Fitting a two-helix minibinder to Si:dkey-240h12.4

A histidine sits on a target helix, just beyond a run of leucines and isoleucines and beside loops bearing phenylalanine and proline. This is the binding site on Si:dkey-240h12.4, a protein from Ovalentaria, and our binder is a 69-residue miniprotein that lays two helices against it. Every structure and binding outcome here is computed, and none has been measured.

The target: HWAGKFLKIRKTACSRLGLDRTSVEREVEILQVLHHPNIVTLKDVFESRSEVVLILELVSGGELFDFIAEKENLLECEAIEFLKQILEGLKFMHSNNIAHFDLKPENIMLSDKASPHLNVKLIDFGLAHRFCPGEEYRTTSGTPQYIGDGSTHV

The starting binder: VDIIKRLFELALDFIKEIIENIKEIIDDDDDDDDDDDDIEEKILMYEYFIQDVFIIASIFKEALEKKKQ

Predicted starting complex, target first:
């Protein structure tokens, strides 16, 4: 069960469409390091001049926090189990010096809603970065340094 | 009710691990430049982990408020 994520690559430095190839390469490199039950798995990458396709683990159970909000009889032990899974994913990626930088309800998903054991997956590492001493790049959740109209093509 | 408190309790073990790693680096201070980079790296790990825990707490609170409606 696999899903394709299509990332368009900017064809010229002047184009405002698509992504810089360096940022796509960063997402791939990060996903290749992160092998954990609570983090989406990258299986394969297909690349052309204008597009990169990531073949990812299928995550079809919907947003965890919508499930929690809609569940009629949420037990405390169920909530704690979900919290444990999220924390295990976070601990693993931070131990690998990787910050997600885009944690929000849309990126915390259930693997499969029909499974008797509900597994939580962190997804979408498009804003993730390795944190290193002396790095100039710094962001808070949802606010990368290259956000919005501040971007200019070289 | 106290699910947010439980979140921070669960996170505490990793926070303690980060702090112990920093203590080990400080105890081995022989004026090695690598030690400064290692310490900064662990401080960044601590800061980003704490930020993520607060984000999760905020998201969870919002989901629980929706249940009350």
């Amino acid at each position: 069960h696999w899903a394709g994520k299509f990332l368009k690559i900017r064809k010229t430095a002047c184009s405002r469409l698509g992504l810089d190839r360096t940022s796509v390469e960063r997402e791939v490199e990060i996903l290749q390091v992160l092998h954990h039950p609570n983090i989406v798995t990258l299986k394969d990458v297909f690349e052309s001049r204008s597009e990169v396709v990531l073949i990812l683990e299928l995550v079809s159970g919907g947003e965890l926090f919508d499930f929690i909000a809609e569940k009629e009889n949420l037990l405390e032990c169920e909530a704690i189990e979900f919290l444990k899974q999220i924390l295990e994913g976070l601990k693993f990626m931070h131990s690998n010096n990787i910050a997600h930088f885009d944690l929000k309800p849309e990126n915390i998903m259930l693997s499969d809603k029909a499974s008797p054991h509900l597994n939580v997956k962190l997804i979408d590492f498009g804003l993730a970065h390795r944190f290193c001493p002396g790095e100039e790049y710094r962001t808070t959740s949802g606010t990368p340094q290259y956000i919005g109209d501040g971007s200019t093509h070289v | 009710v106290d699910i947010i408190k439980r979140l921070f309790e669960l996170a505490l073990d990793f926070i303690k691990e980060i702090i112990e790693n920093i203590k080990e680096i400080i105890d081995d201070d022989d004026d090695d430049d690598d030690d400064d980079d290692d310490i900064e790296e662990k401080i960044l790990m601590y800061e980003y982990f704490i930020q993520d825990v607060f984000i999760i707490a905020s998201i969870f609170k919002e989901a629980l408020e929706k249940k009350k409606q």

That histidine is the target's H94, hydrogen bonded to the binder's D52. Each mutant is made from the best design so far, the baseline, and compared with it.

The binder's I59, on its second helix, rests against target F65, K104 and P105. Is I to M at position 59 good or bad for binding? Neither, the prediction says, so the baseline stays. The longer methionine also reaches target L103 and I108, but that reach alone brings no clear benefit.

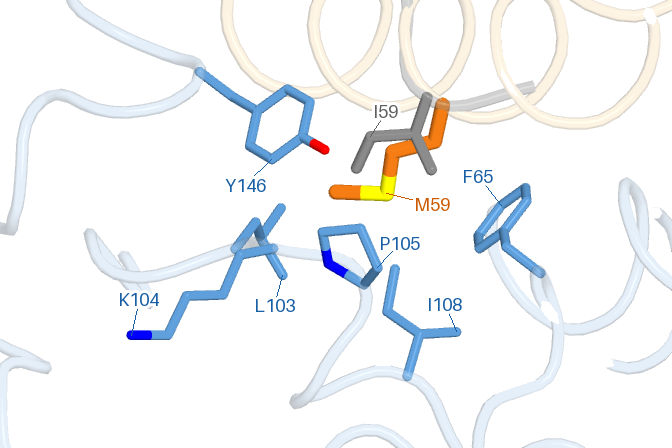
I to M at position 59 beside target F65, L103, K104, P105 and I108, with the old side chain gray, the new one orange and the target's residues blue. Throughout, dashed lines are the polar contacts of just the one model drawn; a bond that most other predictions lack is treated as absent in the text.

Say we put I to M at position 3, where the first helix touches target A79. Gain, loss or no real change? No real change is predicted. Methionine adds target L74 and E76, while the binder's L7 and L10 let go of target L87, perhaps an even trade.

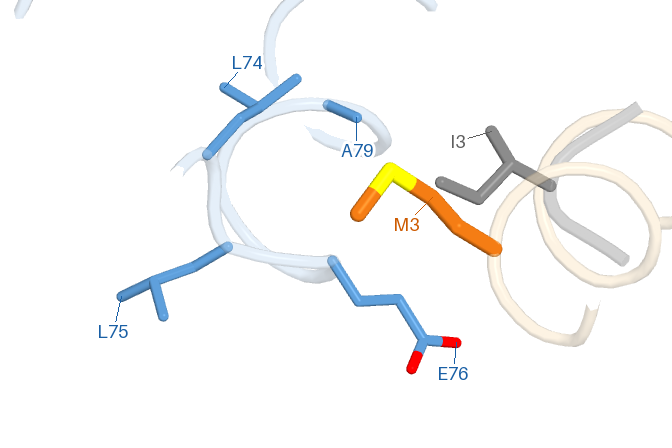
I to M at position 3 near target L74, E76 and A79, with the old binder laid onto the new pose.

The binder's F14 leans on target K91. Does F to S at position 14 improve or worsen binding? It looks neutral in the model. Serine still touches K91, suggesting the large ring is dispensable here.

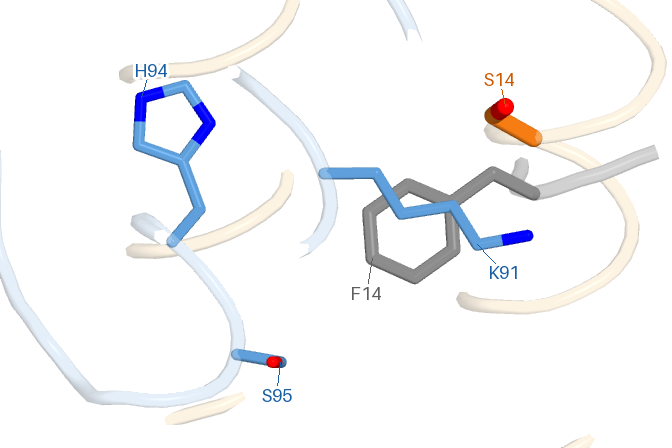
F to S at position 14 near target K91, H94 and S95.

In the binder, E40 meets target P133 and the G134 backbone, I56 touches target I86, and F60 sits among target F65, I68, A79 and L83. How would E to Y at position 40, I to M at position 56 and F to Y at position 60 affect complex formation? It is predicted to be strongly disfavoured, with no reliable placement of the binder. Burying a hydroxyl among the greasy neighbours of position 60 could be costly, but the three mutations cannot be separated.

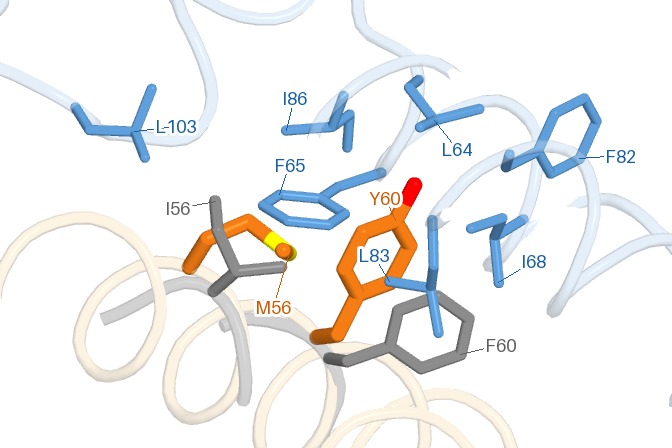
F to Y at position 60 and I to M at position 56 among target F65, I68, L83 and I86.

The binder's F14 touches target K91, its M45 target H94, S95 and F131, and its I55 target L103. Are F to D at position 14, M to L at position 45 and I to Y at position 55 good or bad together? Neither, by prediction. Aspartate forms a salt bridge with K91, leucine meets target N97 and F131, and tyrosine adds target K104. An exposed ion pair competes with water, which may limit its value.

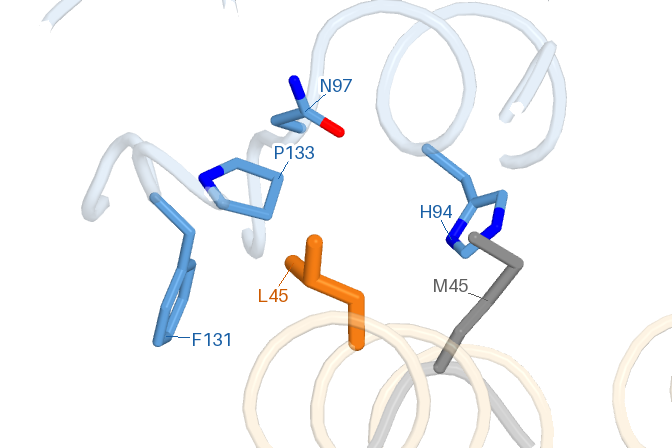
M to L at position 45 near target H94, N97 and F131, with the old binder laid onto the new pose.

Suppose we make L to K at position 10, where leucine lies against target K84 and L87. Gain, loss or no change? A predicted loss. Lysine turns to target E76 and I80 without forming a salt bridge, and the binder's I3 and L7 lose contacts. A charge probably suits this largely nonpolar stretch poorly.

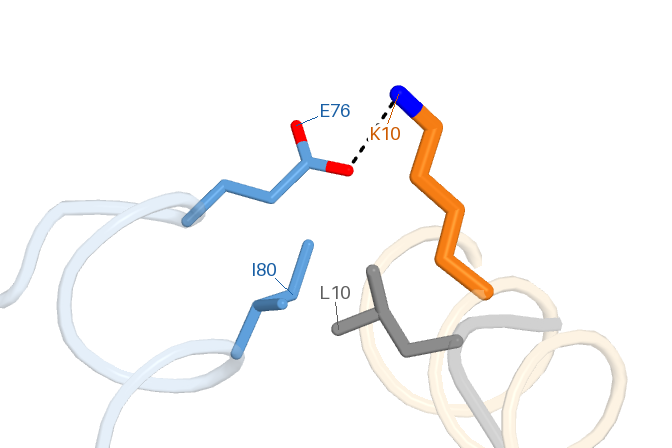
L to K at position 10 near target E76 and I80, with the old binder laid onto the new pose.

Besides L10 on target K84 and L87 and E40 on target P133 and G134, the binder has F49 across target L87, L90, K91 and H94. Do L to N at position 10, E to Y at position 40 and F to V at position 49 help or hurt? They worsen predicted binding. Asparagine only grazes the target, tyrosine finds no lasting partner, and valine keeps just H94. Lost nonpolar packing is a plausible cause, though no single mutation can be blamed.

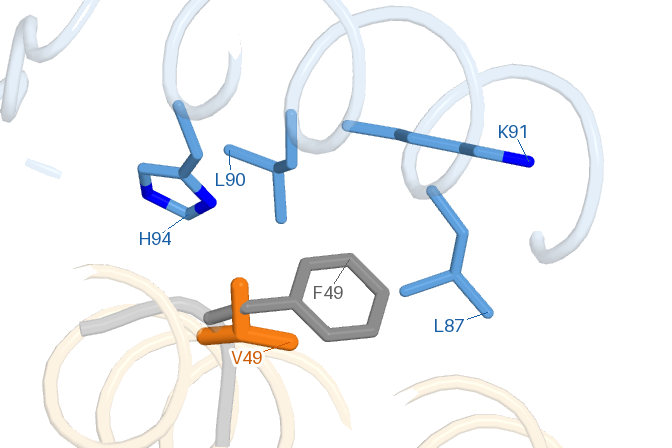
F to V at position 49 beside target L87, L90, K91 and H94.

The binder's D37 rests on target P133. What would D to Q at position 37 do to complex formation? It is predicted to be unaffected. Glutamine merely brushes the proline, so this contact probably contributes little.

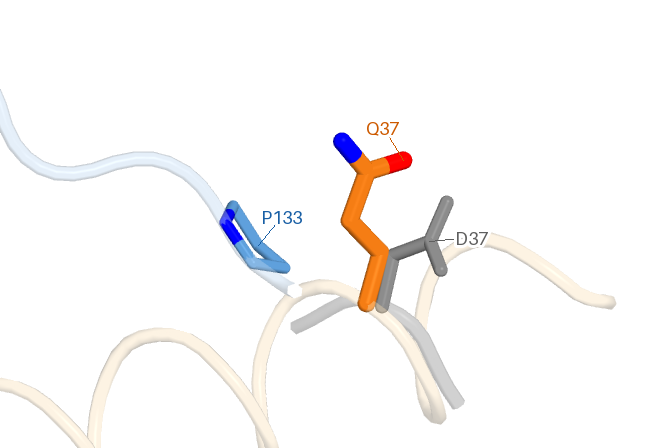
D to Q at position 37 beside target P133.

Near the binder's far end, K66 touches target A69. Good or bad: K to A at position 66? Neither, as computed. Alanine hardly reaches A69, and the long lysine appears unnecessary.

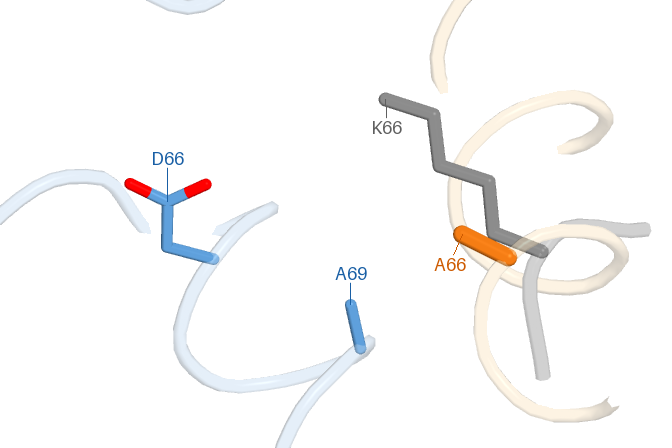
K to A at position 66 near target D66 and A69.

The binder's R6 forms a salt bridge with target E76 and touches I80, its E41 hydrogen bonds to target N97 and touches P133, and its I59 meets target F65, K104 and P105. Say we combine R to Y at position 6, E to D at position 41 and I to T at position 59. Gain or loss? The model predicts a loss. Tyrosine has no stable contact, aspartate touches only target F131, and threonine gives up K104. Any of these could contribute.

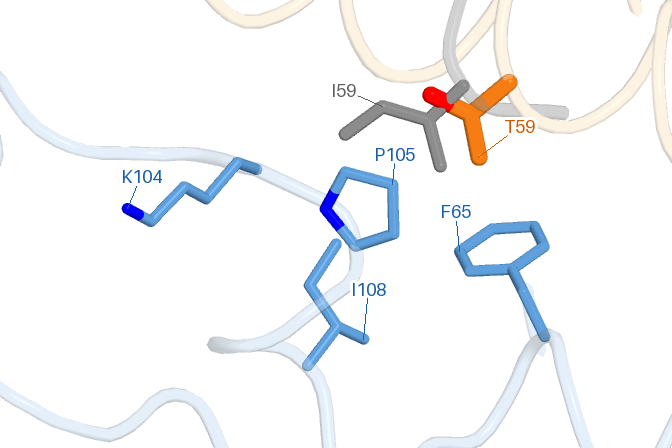
I to T at position 59 among target F65, K104, P105 and I108.

With R6 and I59 still making those contacts, the binder's V53 just grazes target L87. Do R to Q at position 6, V to F at position 53 and I to V at position 59 improve or worsen binding? They are expected to worsen it. Glutamine keeps a hydrogen bond to target E76 but no charge pairing, phenylalanine gains nothing, and valine loses target K104. This mutant and the previous one both remove the arginine and shrink position 59, so either may matter.

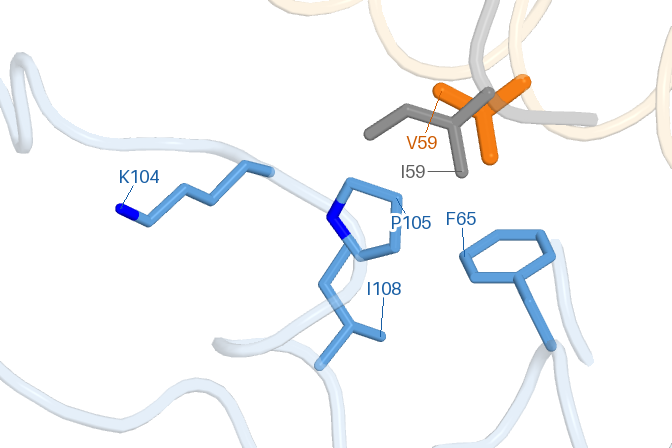
I to V at position 59 among target F65, K104, P105 and I108.

Back at the binder's D37, on target P133, how would D to E at position 37 affect complex formation? The prediction leaves it essentially unchanged. Like glutamine, glutamate only skims the proline, as befits a tolerant edge position.

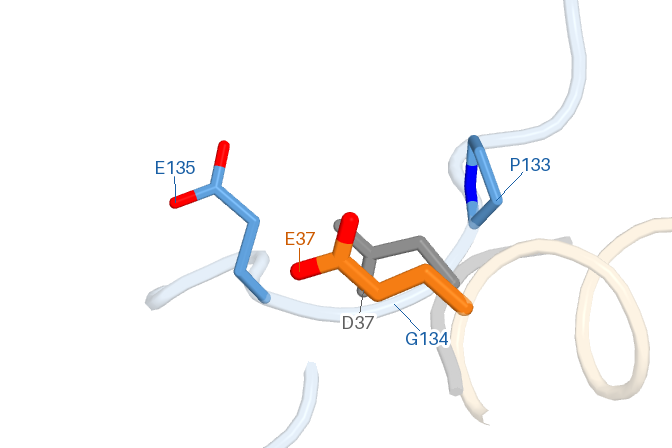
D to E at position 37 near target P133, G134 and E135.

The binder's F49 spans target L87, L90, K91 and H94, its V53 grazes L87, and its I59 meets target F65, K104 and P105. Are F to Y at position 49, V to I at position 53 and I to M at position 59 good or bad? Good, the model says, and all three enter the baseline. Tyrosine keeps L90, K91 and H94, isoleucine settles onto L87, and methionine adds target L103 and I108. The binder shifts, moving its L7 from L87 toward target A79 and I80. Methionine alone was neutral, so the gain probably needs one or both of the other mutations.

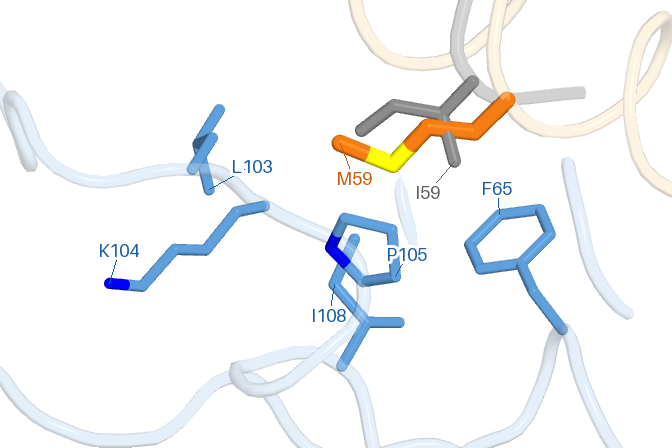
I to M at position 59 among target F65, L103, K104, P105 and I108.

In this baseline, the binder's E40 has no regular partner, its Y48 lies on target F101 and F131, and its Q51 touches target I147. Say we introduce E to T at position 40, Y to W at position 48 and Q to V at position 51. Gain, loss or no change? A loss is predicted. Threonine and valine make no persistent contact, and tryptophan keeps only F101. The bulkier ring may fit poorly, though it is not tested alone.

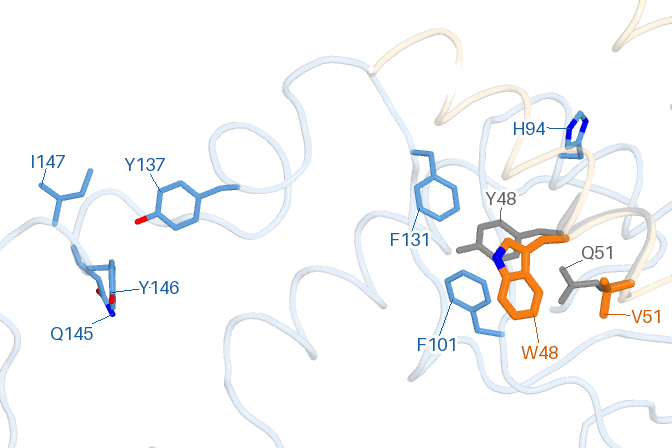
Y to W at position 48 and Q to V at position 51 near target F101, F131 and I147.

The binder's L44 now lacks a steady contact, its I56 touches target I86, and its F60 nestles among target F65, I68, F82, L83 and I86. Do L to R at position 44, I to V at position 56 and F to K at position 60 help or hurt? They greatly worsen predicted binding, leaving no trustworthy arrangement of the complex. Burying lysine in that oily pocket is a likely culprit, with the other mutations still possible contributors.

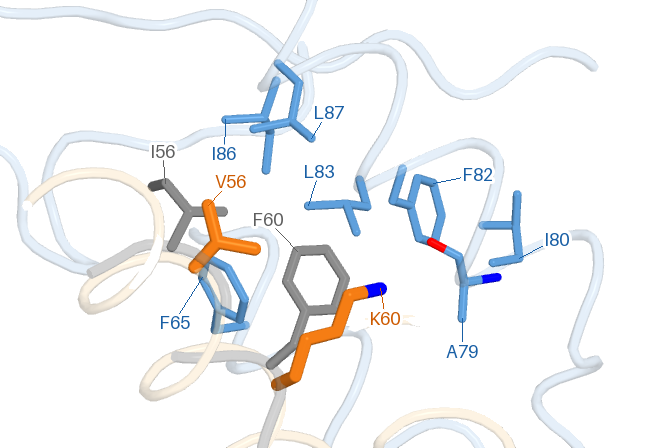
F to K at position 60 and I to V at position 56 near target F65, F82, L83 and I86, with the mutant laid onto the baseline's pose.

What would I to S at position 56, alone, do to complex formation, given that isoleucine touches target I86? It is predicted to make little difference. Serine only brushes I86 and the nearby target leucines. This tolerance points toward position 60 in both severe losses, although they used different replacements at 56.

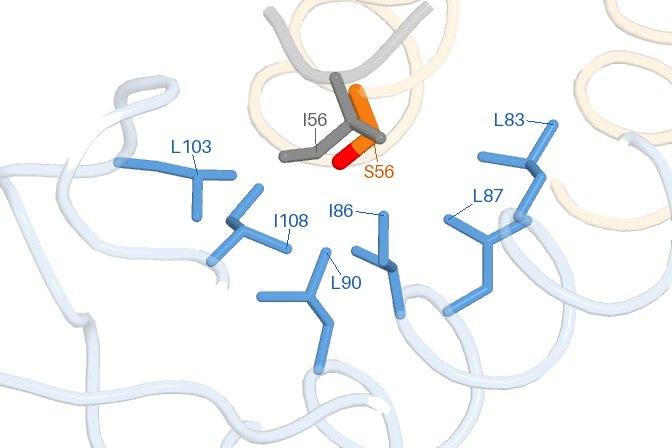
I to S at position 56 among target L83, I86, L87, L90 and L103.

The binder's Q51 touches target I147. Is Q to E at position 51 good or bad? Neither, in the prediction. Glutamate holds no steady contact, so touching I147 from here seems optional.

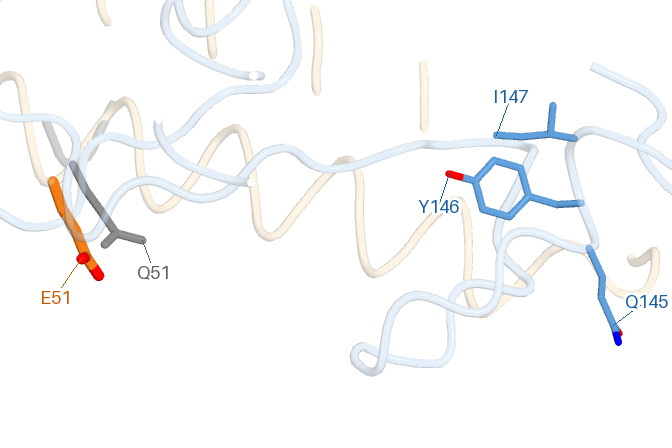
Q to E at position 51 near target Q145, Y146 and I147.

The binder's L10 now lies on target L83 and K84. Say we make L to I at position 10. Gain, loss or no change? A predicted gain, and it joins the baseline. Isoleucine keeps L83 and exchanges K84 for target I80. Its branched, nonpolar shape probably suits these hydrophobic partners, whereas lysine brought a charge to them.

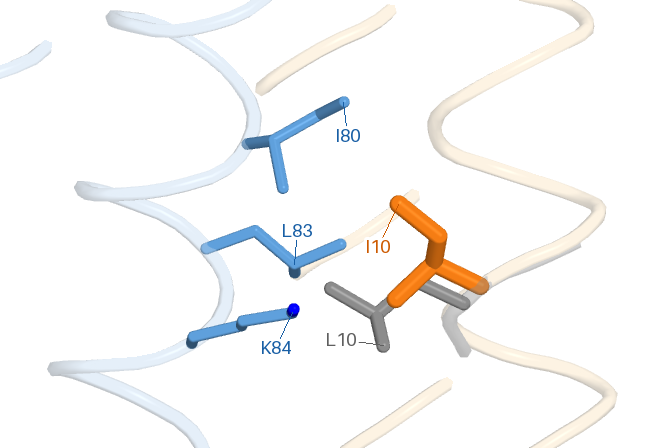
L to I at position 10 beside target I80, L83 and K84.

The binder's E41 touches target P133. Does E to L at position 41 improve or worsen binding? It improves predicted binding and is carried forward. Leucine fits against target N97, F131, C132 and P133, and the binder's D37, D38 and L44 gain contacts with that loop. A nonpolar side chain likely covers the phenylalanine and proline better than a water-seeking carboxylate.

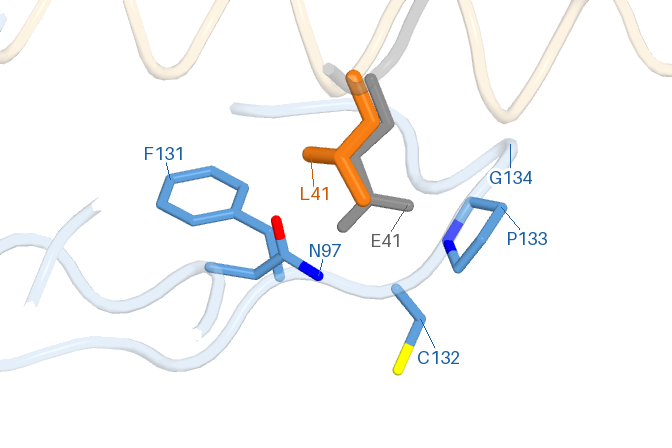
E to L at position 41 among target N97, F131, C132 and P133.

That mutant is the best overall, predicted to bind far better than the start, with a confidently modelled interface. It carries I10, L41, Y49, I53 and M59.

Its sequence: VDIIKRLFEIALDFIKEIIENIKEIIDDDDDDDDDDDDIELKILMYEYYIQDIFIIASMFKEALEKKKQ

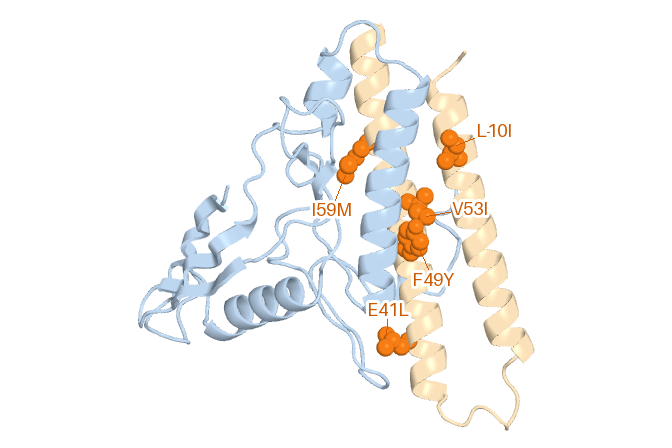
The final complex, with the target pale blue, the binder pale orange and side chains that differ from the start as orange spheres.

For this target, the predictions favor a well-fitted hydrophobic face. The binder's F60 fills the pocket around target F65, I68 and L83, with M59 alongside. Isoleucine suits position 10, against target I80 and L83, and leucine suits position 41, against target F131 and P133. In the middle, the favored design has tyrosines at 48 and 49 and isoleucine at 53, though none is tested alone. It also keeps the binder's R6 paired with target E76 and its D52 hydrogen bonded to target H94.

The predictions argue against lysine at position 10 and, less certainly because mutations came together, against polar groups at 60, smaller side chains at 49 or 59, tryptophan at 48 and removing the arginine at 6. Binder positions 3, 14, 37, 51, 56 and 66 tolerate the single mutations tried, and touching more of the target is not in itself enough to improve predicted binding.